The starting design is a 66-residue minibinder with a long, proline-rich loop followed by three helices. Its target is a DUF6894 family protein from Rhizobium.

Target: MPKFYLHIVYADRIVPDLEGISFTDLEEAKQEARDSLPDLVAQALLSRRPDIPLAINICNANGDAVASVATDAAIPQLSPAAPPASGGGPGNGR

Starting binder: PPRRLPRYRYPPPPPPERFDPEAAAAIKAYFSPEVIEALRRHALKHGRPEEAAEIGDVFREVFLPP

Predicted complex (target, then binder):
């Protein structure tokens, strides 16, 4: 069973997974990341702190990043229907 | 294989006894009622009814003032 490392990515730090977890394949590792993100978000909510992870990065035993599960992909209700056009100045300029 | 990522690796600090208005504003900006309900359902699905109840308590403190 290949071993994967599920690192928790925050805006200003990464919390490394030093232990690793053996999964049948990458899809099972991704599912574990999906299941873990709601728990991490709930912990932030219960602590009344906006310390919310951005993603879980999944690395293999060689240290290669092989997947990333974004928090808002794991909790679709976090995604608004359409993000605003925030970076381009006036939206009608083009 | 043991579950390691969310709870035992990062035990949360105890919640404050008293609601902090800045924290409440941040929670309202990030967590819609739909998100909070999804977190509650997830906790129930994984056999954590005590956590689901705590999530409900925070919702009432933040969105339903006394």
């Amino acid at each position: 069973m290949p071993k994967f490392y599920l690192h928790i990515v925050y805006a200003d730090r990464i919390v490394p997974d030093l232990e690793g977890i053996s999964f049948t394949d990458l899809e099972e590792a991704k599912q574990e990341a999906r299941d873990s993100l709601p728990d991490l978000v709930a912990q932030a909510l219960l602590s009344r702190r906006p310390d919310i992870p951005l993603a879980i990065n999944i690395c293999n035993a060689n240290g290669d990043a092989v997947a990333s599960v974004a928090t808002d992909a794991a909790i679709p209700q976090l995604s608004p229907a359409a993000p605003p056009a925030s970076g381009g100045g006036p939206g009608n300029g083009r | 294989p043991p579950r390691r990522l969310p709870r035992y690796r990062y035990p949360p600090p105890p919640p404050p006894e008293r609601f902090d208005p800045e924290a409440a504003a941040a929670i309202k900006a990030y967590f819609s009622p739909e998100v909070i309900e999804a977190l509650r359902r997830h906790a129930l699905k994984h056999g954590r009814p005590e956590e689901a109840a705590e999530i409900g308590d925070v919702f009432r403190e933040v969105f339903l003032p006394p």

The binder's helices gather around the target helix that carries P38, V41, L45 and L46. Binder F31, L39, I55 and V58 cover this hydrophobic surface, while at its edges binder H42 hydrogen-bonds to target D35 and D39, and binder E61 pairs with target R48. The long loop reaches across to the target's strands at L6, I8 and V15.

The structures and binding outcomes described here are all computed predictions, with nothing measured. Each mutant is built on and compared with the working design, the best one so far.

## Mutant 1: R4F

R4F leaves predicted affinity about the same. The loop arginine rests on target I21, and phenylalanine also reaches L6, E32 and S36. The broader contact brings no clear benefit, so the starting design stays.

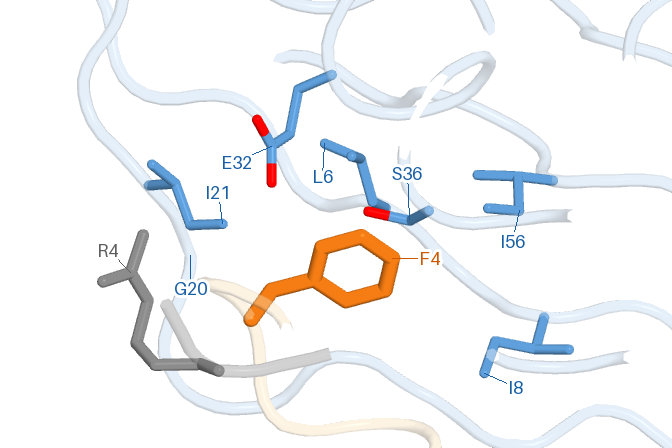
R4F, with the old side chain in gray, the new one in orange and target residues, including L6, I21, E32 and S36, in blue. The close-ups each come from a single predicted structure, whose polar contacts are dashed; the description keeps to bonds found in a majority of the models.

## Mutant 2: P6K+P16V+Y30R

Predicted affinity hardly moves with P6K+P16V+Y30R. Binder position 6 lets go of target D39 and L40, position 16 leaves target R48, and position 30 keeps target I52 but loses L78. These contacts appear dispensable here, though none of the replacements is kept.

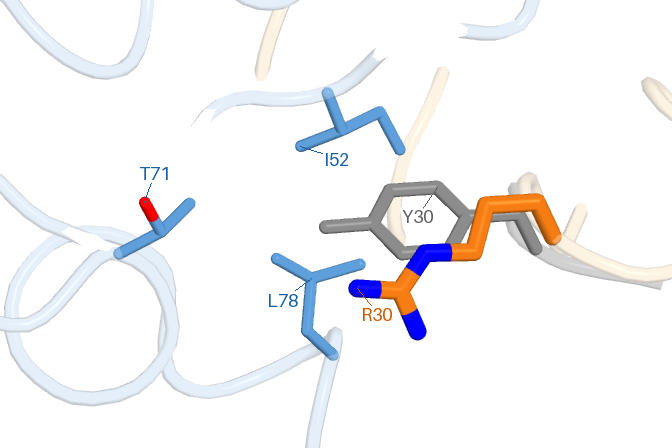
Y30R beside target I52, T71 and L78.

## Mutant 3: P6N+V35W+E61Y

P6N+V35W+E61Y has lower predicted affinity. The tryptophan spreads over target V41, I52, T71, I75 and L78, but binder positions 34 and 35 both lose target Q77. The asparagine only grazes target I8, and the tyrosine gives up the salt bridge to target R48. Any of these losses could outweigh the added hydrophobic contact.

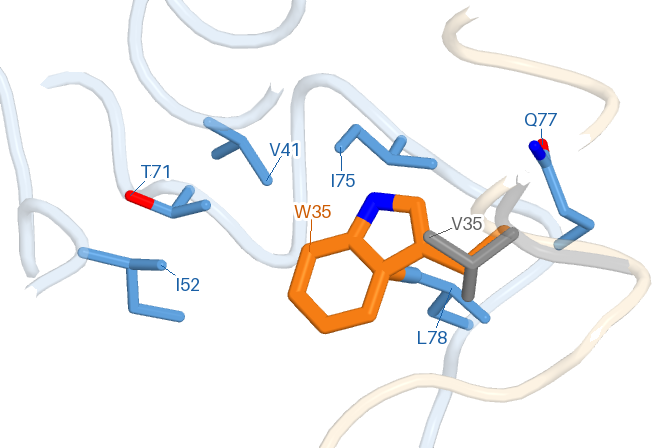
V35W among target V41, I52, I75, Q77 and L78.

## Mutant 4: I27Q+L39M

With I27Q+L39M, predicted affinity is lower. Glutamine trades packing against target L45 for a hydrogen bond to its backbone. Methionine keeps target V41 but leaves P38 for A42 and L45. The binder also shifts on the target, making the two effects hard to separate.

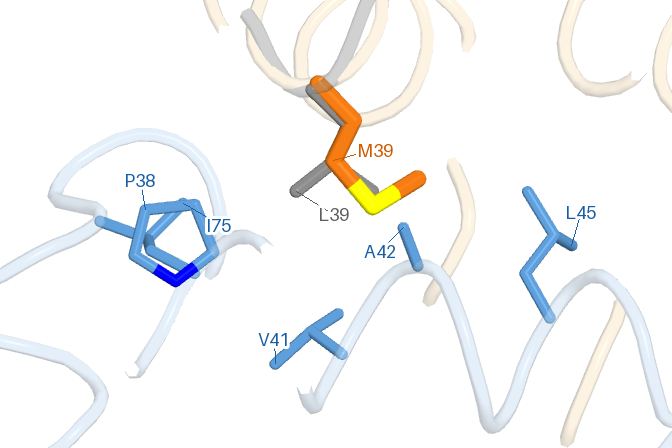
L39M against target P38, V41, A42 and L45.

## Mutant 5: H42W+V58F+E61R

H42W+V58F+E61R gives far lower predicted affinity. The binder can no longer be placed reliably, so only the old contacts offer clues. Tryptophan may be unable to reproduce the histidine's hydrogen bonds, phenylalanine may crowd target L45 and L46, and arginine puts a positive charge where glutamate paired with target R48.

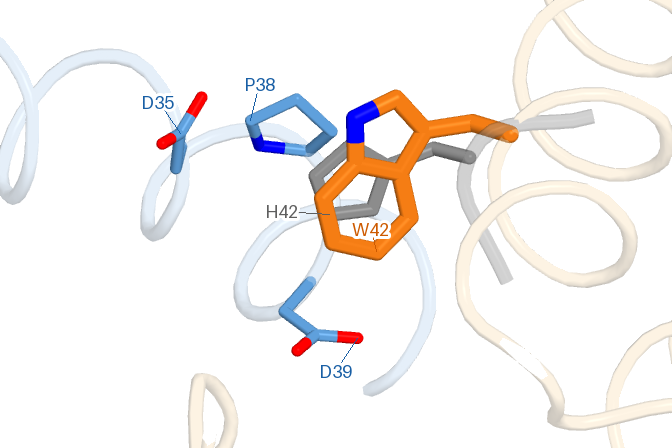
H42W with target D35, P38 and D39.

## Mutant 6: I27V+I36Q+E54R

I27V+I36Q+E54R makes little difference to predicted affinity. The shorter valine keeps target R48 and loses L45, which the glutamine now touches more fully, perhaps in compensation. Position 54 only brushes target L46 with either charge. The starting design remains the working design.

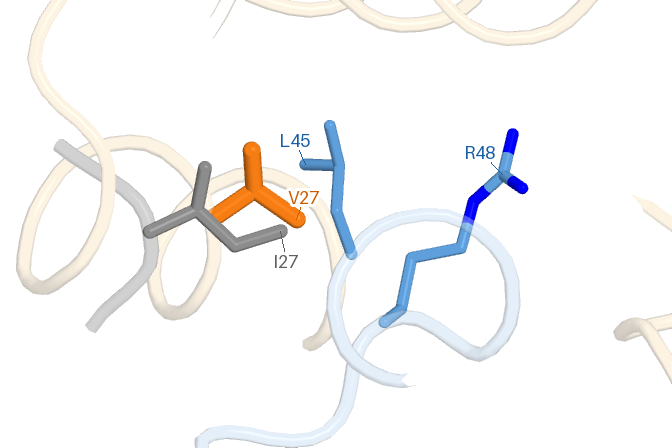
I27V next to target L45 and R48.

## Mutant 7: R4F+E17D+F19M

Predicted affinity is higher with R4F+E17D+F19M, which becomes the working design. Binder F4 lies on target L6 and I21, and binder M19 reaches target R48, where the old phenylalanine had no lasting contact. Position 17 stays off the interface. Since R4F alone was neutral, the gain probably needs at least one of its companions, and may involve the accompanying shift in how the binder sits.

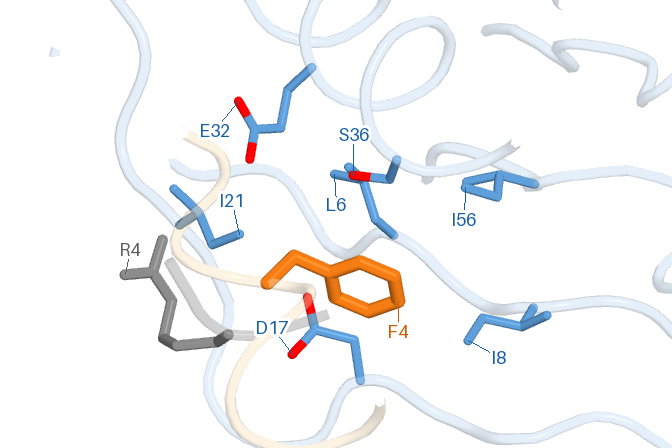
R4F near target L6, I8 and I21.

## Mutant 8: F4W+R7N+R9T

F4W+R7N+R9T is about level in predicted affinity and is not kept. Tryptophan covers more of the target, including I8 and I56, and hydrogen-bonds to S36. Position 7 remains free, while threonine removes the salt bridge that binder R9 now makes with target D39. Gain and loss may cancel.

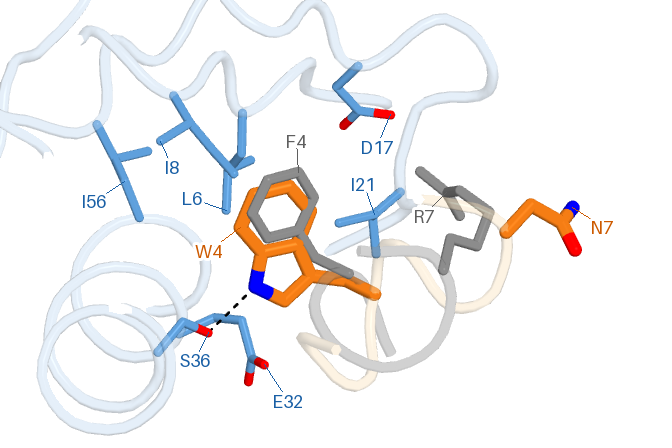
F4W+R7N with target L6, I8, I21, S36 and I56.

## Mutant 9: Y8L+I36V+R48Y

Y8L+I36V+R48Y lowers predicted affinity. Leucine only skims target I8 and L40, where the old tyrosine ring rested, and replacing binder R48 removes its salt bridge to target D39. Valine still meets target L45, so the visible losses are at the two loop positions, though neither is tested alone.

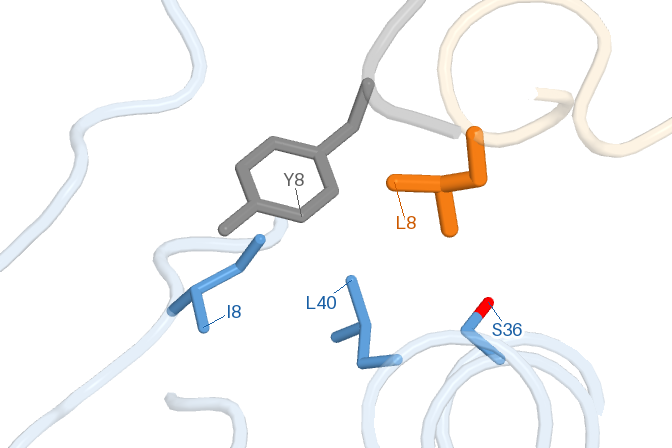
Y8L by target I8, S36 and L40, with the old binder laid onto the new pose.

## Mutant 10: L39F

The single replacement L39F makes predicted affinity far lower. The ring keeps leucine's contacts with target P38, V41 and A42 and adds I75 and L78. However, binder H42 loses its hydrogen bonds to target D35 and D39, and binder E34 leaves target Q77. The extra bulk seems to disturb the seating of the binder's second helix.

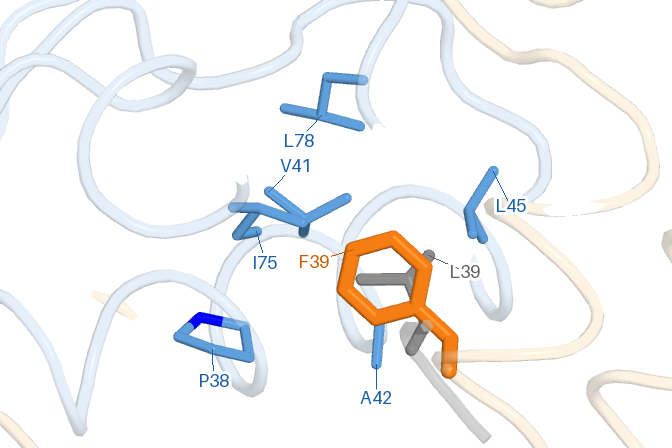
L39F among target P38, V41, A42, I75 and L78.

## Mutant 11: E51V

After E51V, predicted affinity is essentially unchanged. The glutamate sits near the like charge of target D39, whereas valine lightly touches target L46. Removing an apparent repulsion looks attractive, but this one seems to cost little, and the glutamate stays.

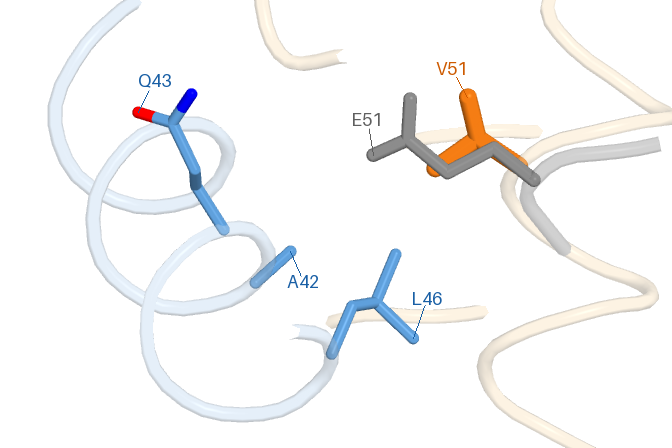
E51V beside target A42, Q43 and L46.

## Mutant 12: P14Q+F31K+R48Y

P14Q+F31K+R48Y comes out lower in predicted affinity. Binder F31 spans target V41, L45 and I52, while lysine, a poor chemical match for that nonpolar patch, retains only L45. The salt bridge from binder R48 to target D39 also goes, and the binder moves. Position 14 has no stable contact either way.

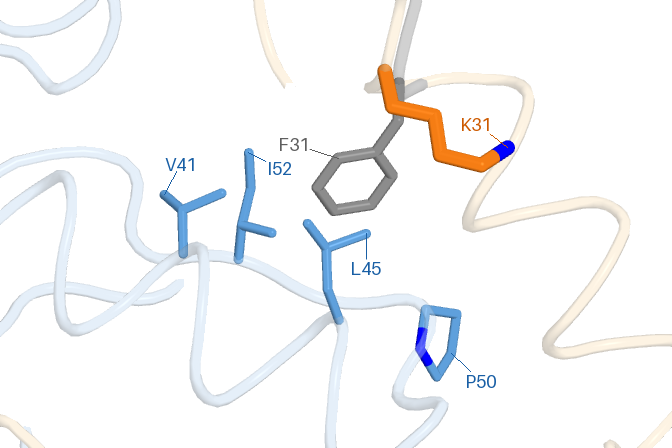
F31K facing target V41, L45, P50 and I52.

## Mutant 13: Y30A

Y30A gives higher predicted affinity and is carried forward. The tyrosine by now only grazes target L78, whereas alanine sits against target P50. Binder I27 exchanges target L45 for R49, and binder F31 gains target A44. A small side chain plausibly lets the first helix settle closer to the target's loop.

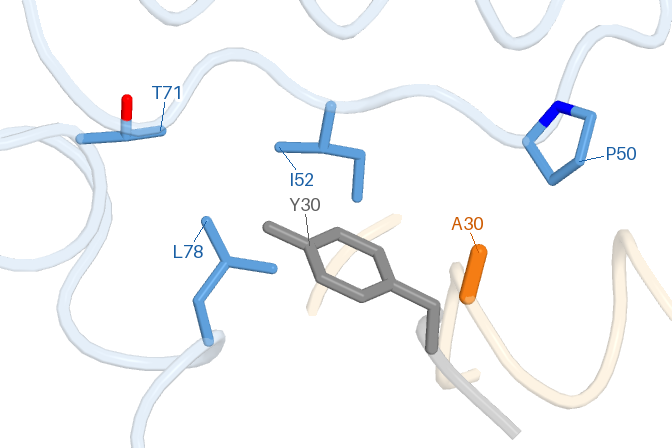
Y30A with target P50, I52 and L78.

## Mutant 14: R9I+E34R

Predicted affinity is higher for R9I+E34R, and both replacements join the working design. Binder R9 has no regular partner at this stage, while isoleucine finds a hydrophobic one in target V15. Nearby, binder F4 gains target I8, binder P6 gains target L40, and binder Y10 hydrogen-bonds to the target's own Y10. Position 34 touches target Q77 before and after. The contacts point to the loop, but neither replacement is isolated.

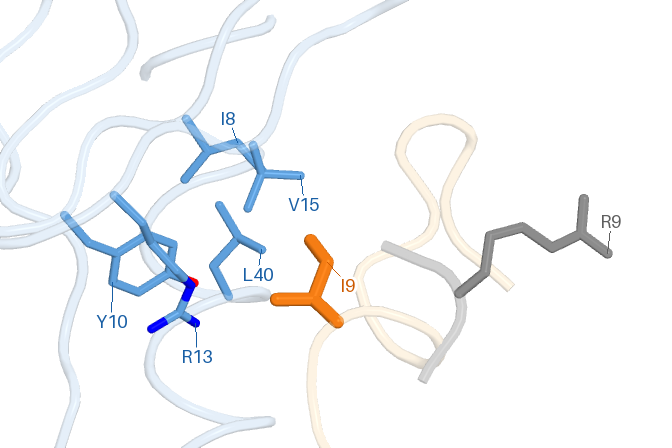
R9I near target I8, Y10 and V15, with the old binder laid onto the new pose.

## Mutant 15: A26N+I27T

A26N+I27T sends predicted affinity far lower. Both original residues rest on target P50, and the isoleucine also covers target R48 and R49. Their polar successors make only glancing contacts, and binder Y10 loses target A44 and R49. Nonpolar packing against this target loop appears important.

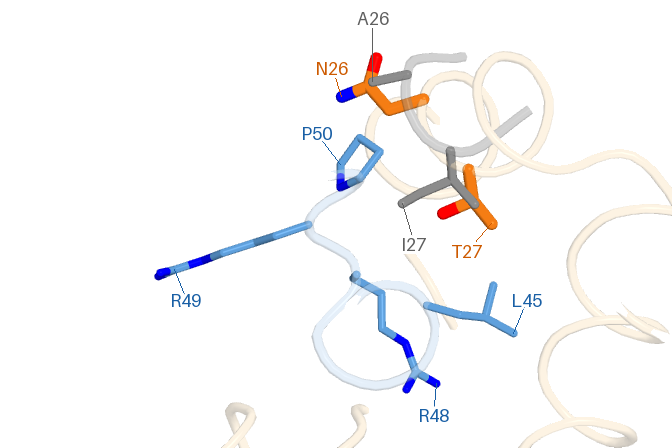
A26N+I27T alongside target L45, R48, R49 and P50.

## Mutant 16: R41D+I55M

For R41D+I55M, predicted affinity is lower. Position 41 stays clear of the target, while methionine extends position 55's reach from target L46 to A42 and L45. Meanwhile binder Y10 loses its hydrogen bond to target Y10 and its contact with target Q43, which may offset the added packing.

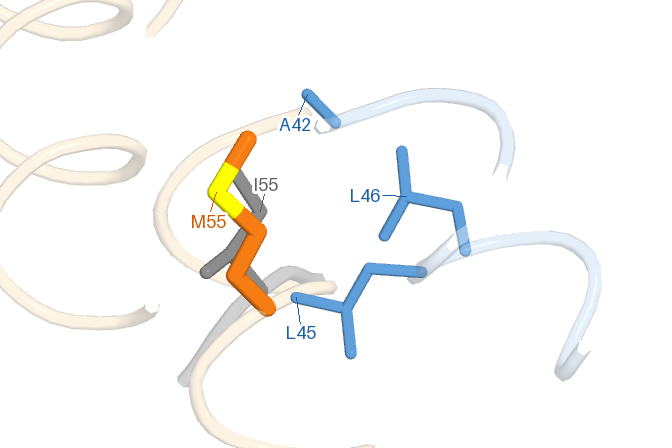
I55M against target A42, L45 and L46.

## Mutant 17: F31L+I36L

Predicted affinity is far lower with F31L+I36L. Leucine at position 31 holds only target L45, abandoning V41, A44 and I52, which suggests that hydrophobicity cannot substitute for the ring's reach. Position 36 still meets target L45, but its changed shape may contribute too. Binder P6 and Y10 also lose contacts.

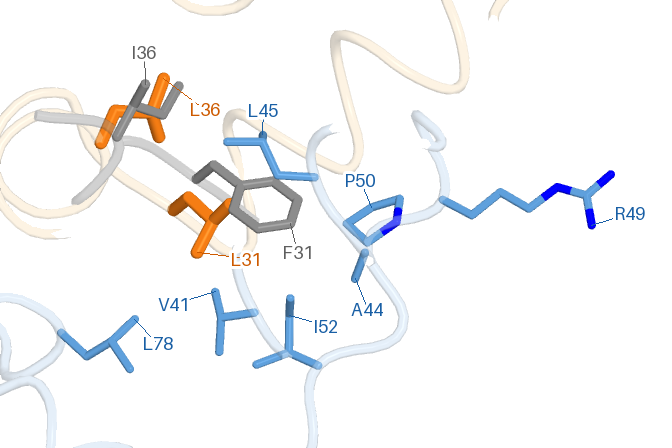
F31L+I36L with target V41, A44, L45 and I52.

## Mutant 18: I55M

On its own, I55M yields lower predicted affinity, so a loss does not require R41D. Methionine again adds target A42 and L45, but binder V58 loses target L46. The compact, branched isoleucine may fit better among its neighbours than a long, flexible chain does.

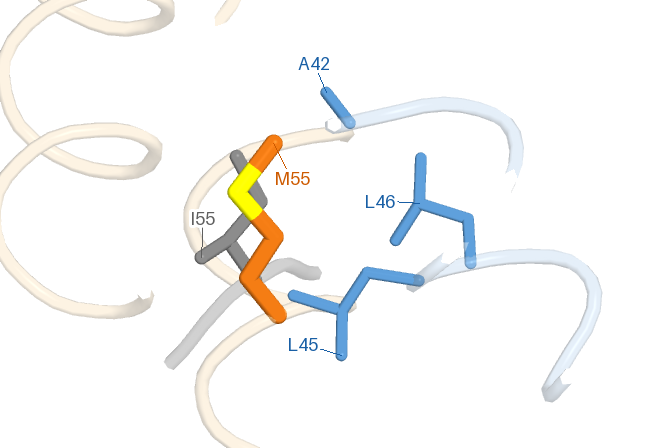
I55M beside target A42, L45 and L46.

## Mutant 19: L5A+I36L

L5A+I36L has far lower predicted affinity. The local contacts do not explain it: position 5 has no persistent partner either way, and position 36 keeps target L45. Elsewhere, binder P6 loses target L40, and binder Y10 loses target A44 and R49. Both mutants containing I36L fare badly, which casts suspicion on it, although glutamine was tolerated there in an earlier design.

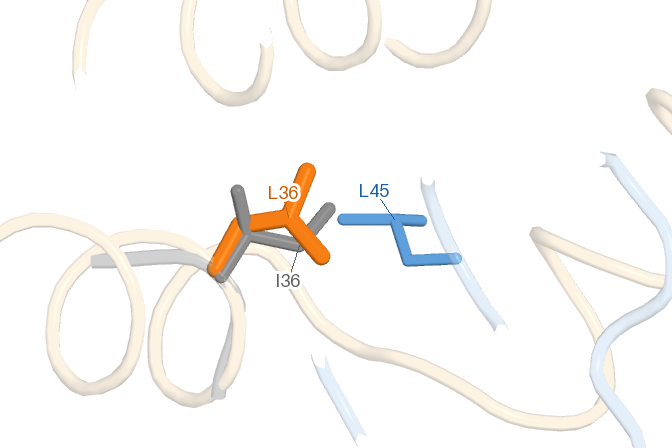
I36L next to target L45.

## The final design

The best design is mutant 14, which carries R4F+R9I+E17D+F19M+Y30A+E34R. Its predicted affinity is far higher than the starting design's, and its interface is modelled with confidence.

Final binder: PPRFLPRYIYPPPPPPDRMDPEAAAAIKAAFSPRVIEALRRHALKHGRPEEAAEIGDVFREVFLPP

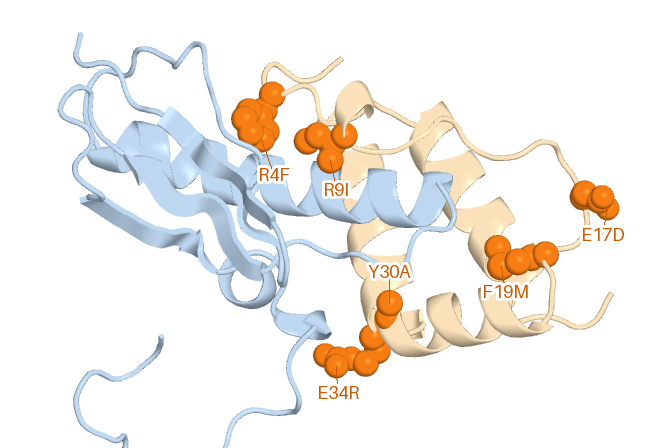
The final complex, with the target in pale blue, the binder in pale orange and the side chains that differ from the start as orange spheres.

## What this target wants

The predictions favor closely fitted hydrophobic side chains along the target helix from P38 to L46. On the binder, that means phenylalanine at 31, leucine at 39 and isoleucine at 55, supported by I36 and V58. Against the target loop from R48 to P50, they favor a small residue at binder position 30 and nonpolar ones at 26 and 27.

In the best design, binder F4 and I9 cover the target's hydrophobic strands, and binder Y10 adds packing and hydrogen bonds. Polar partners line the edges, with binder H42 and R48 meeting target D39 and binder E61 meeting target R48, although the evidence for these comes from combined replacements.

The predictions argue most directly against an aromatic ring at binder position 39 and methionine at 55. They also suggest avoiding polar residues at 26 and 27, leucine at 36, and loss of the ring at 31. A side chain that touches more of this target is often no improvement, especially when other binder residues lose their contacts as a result.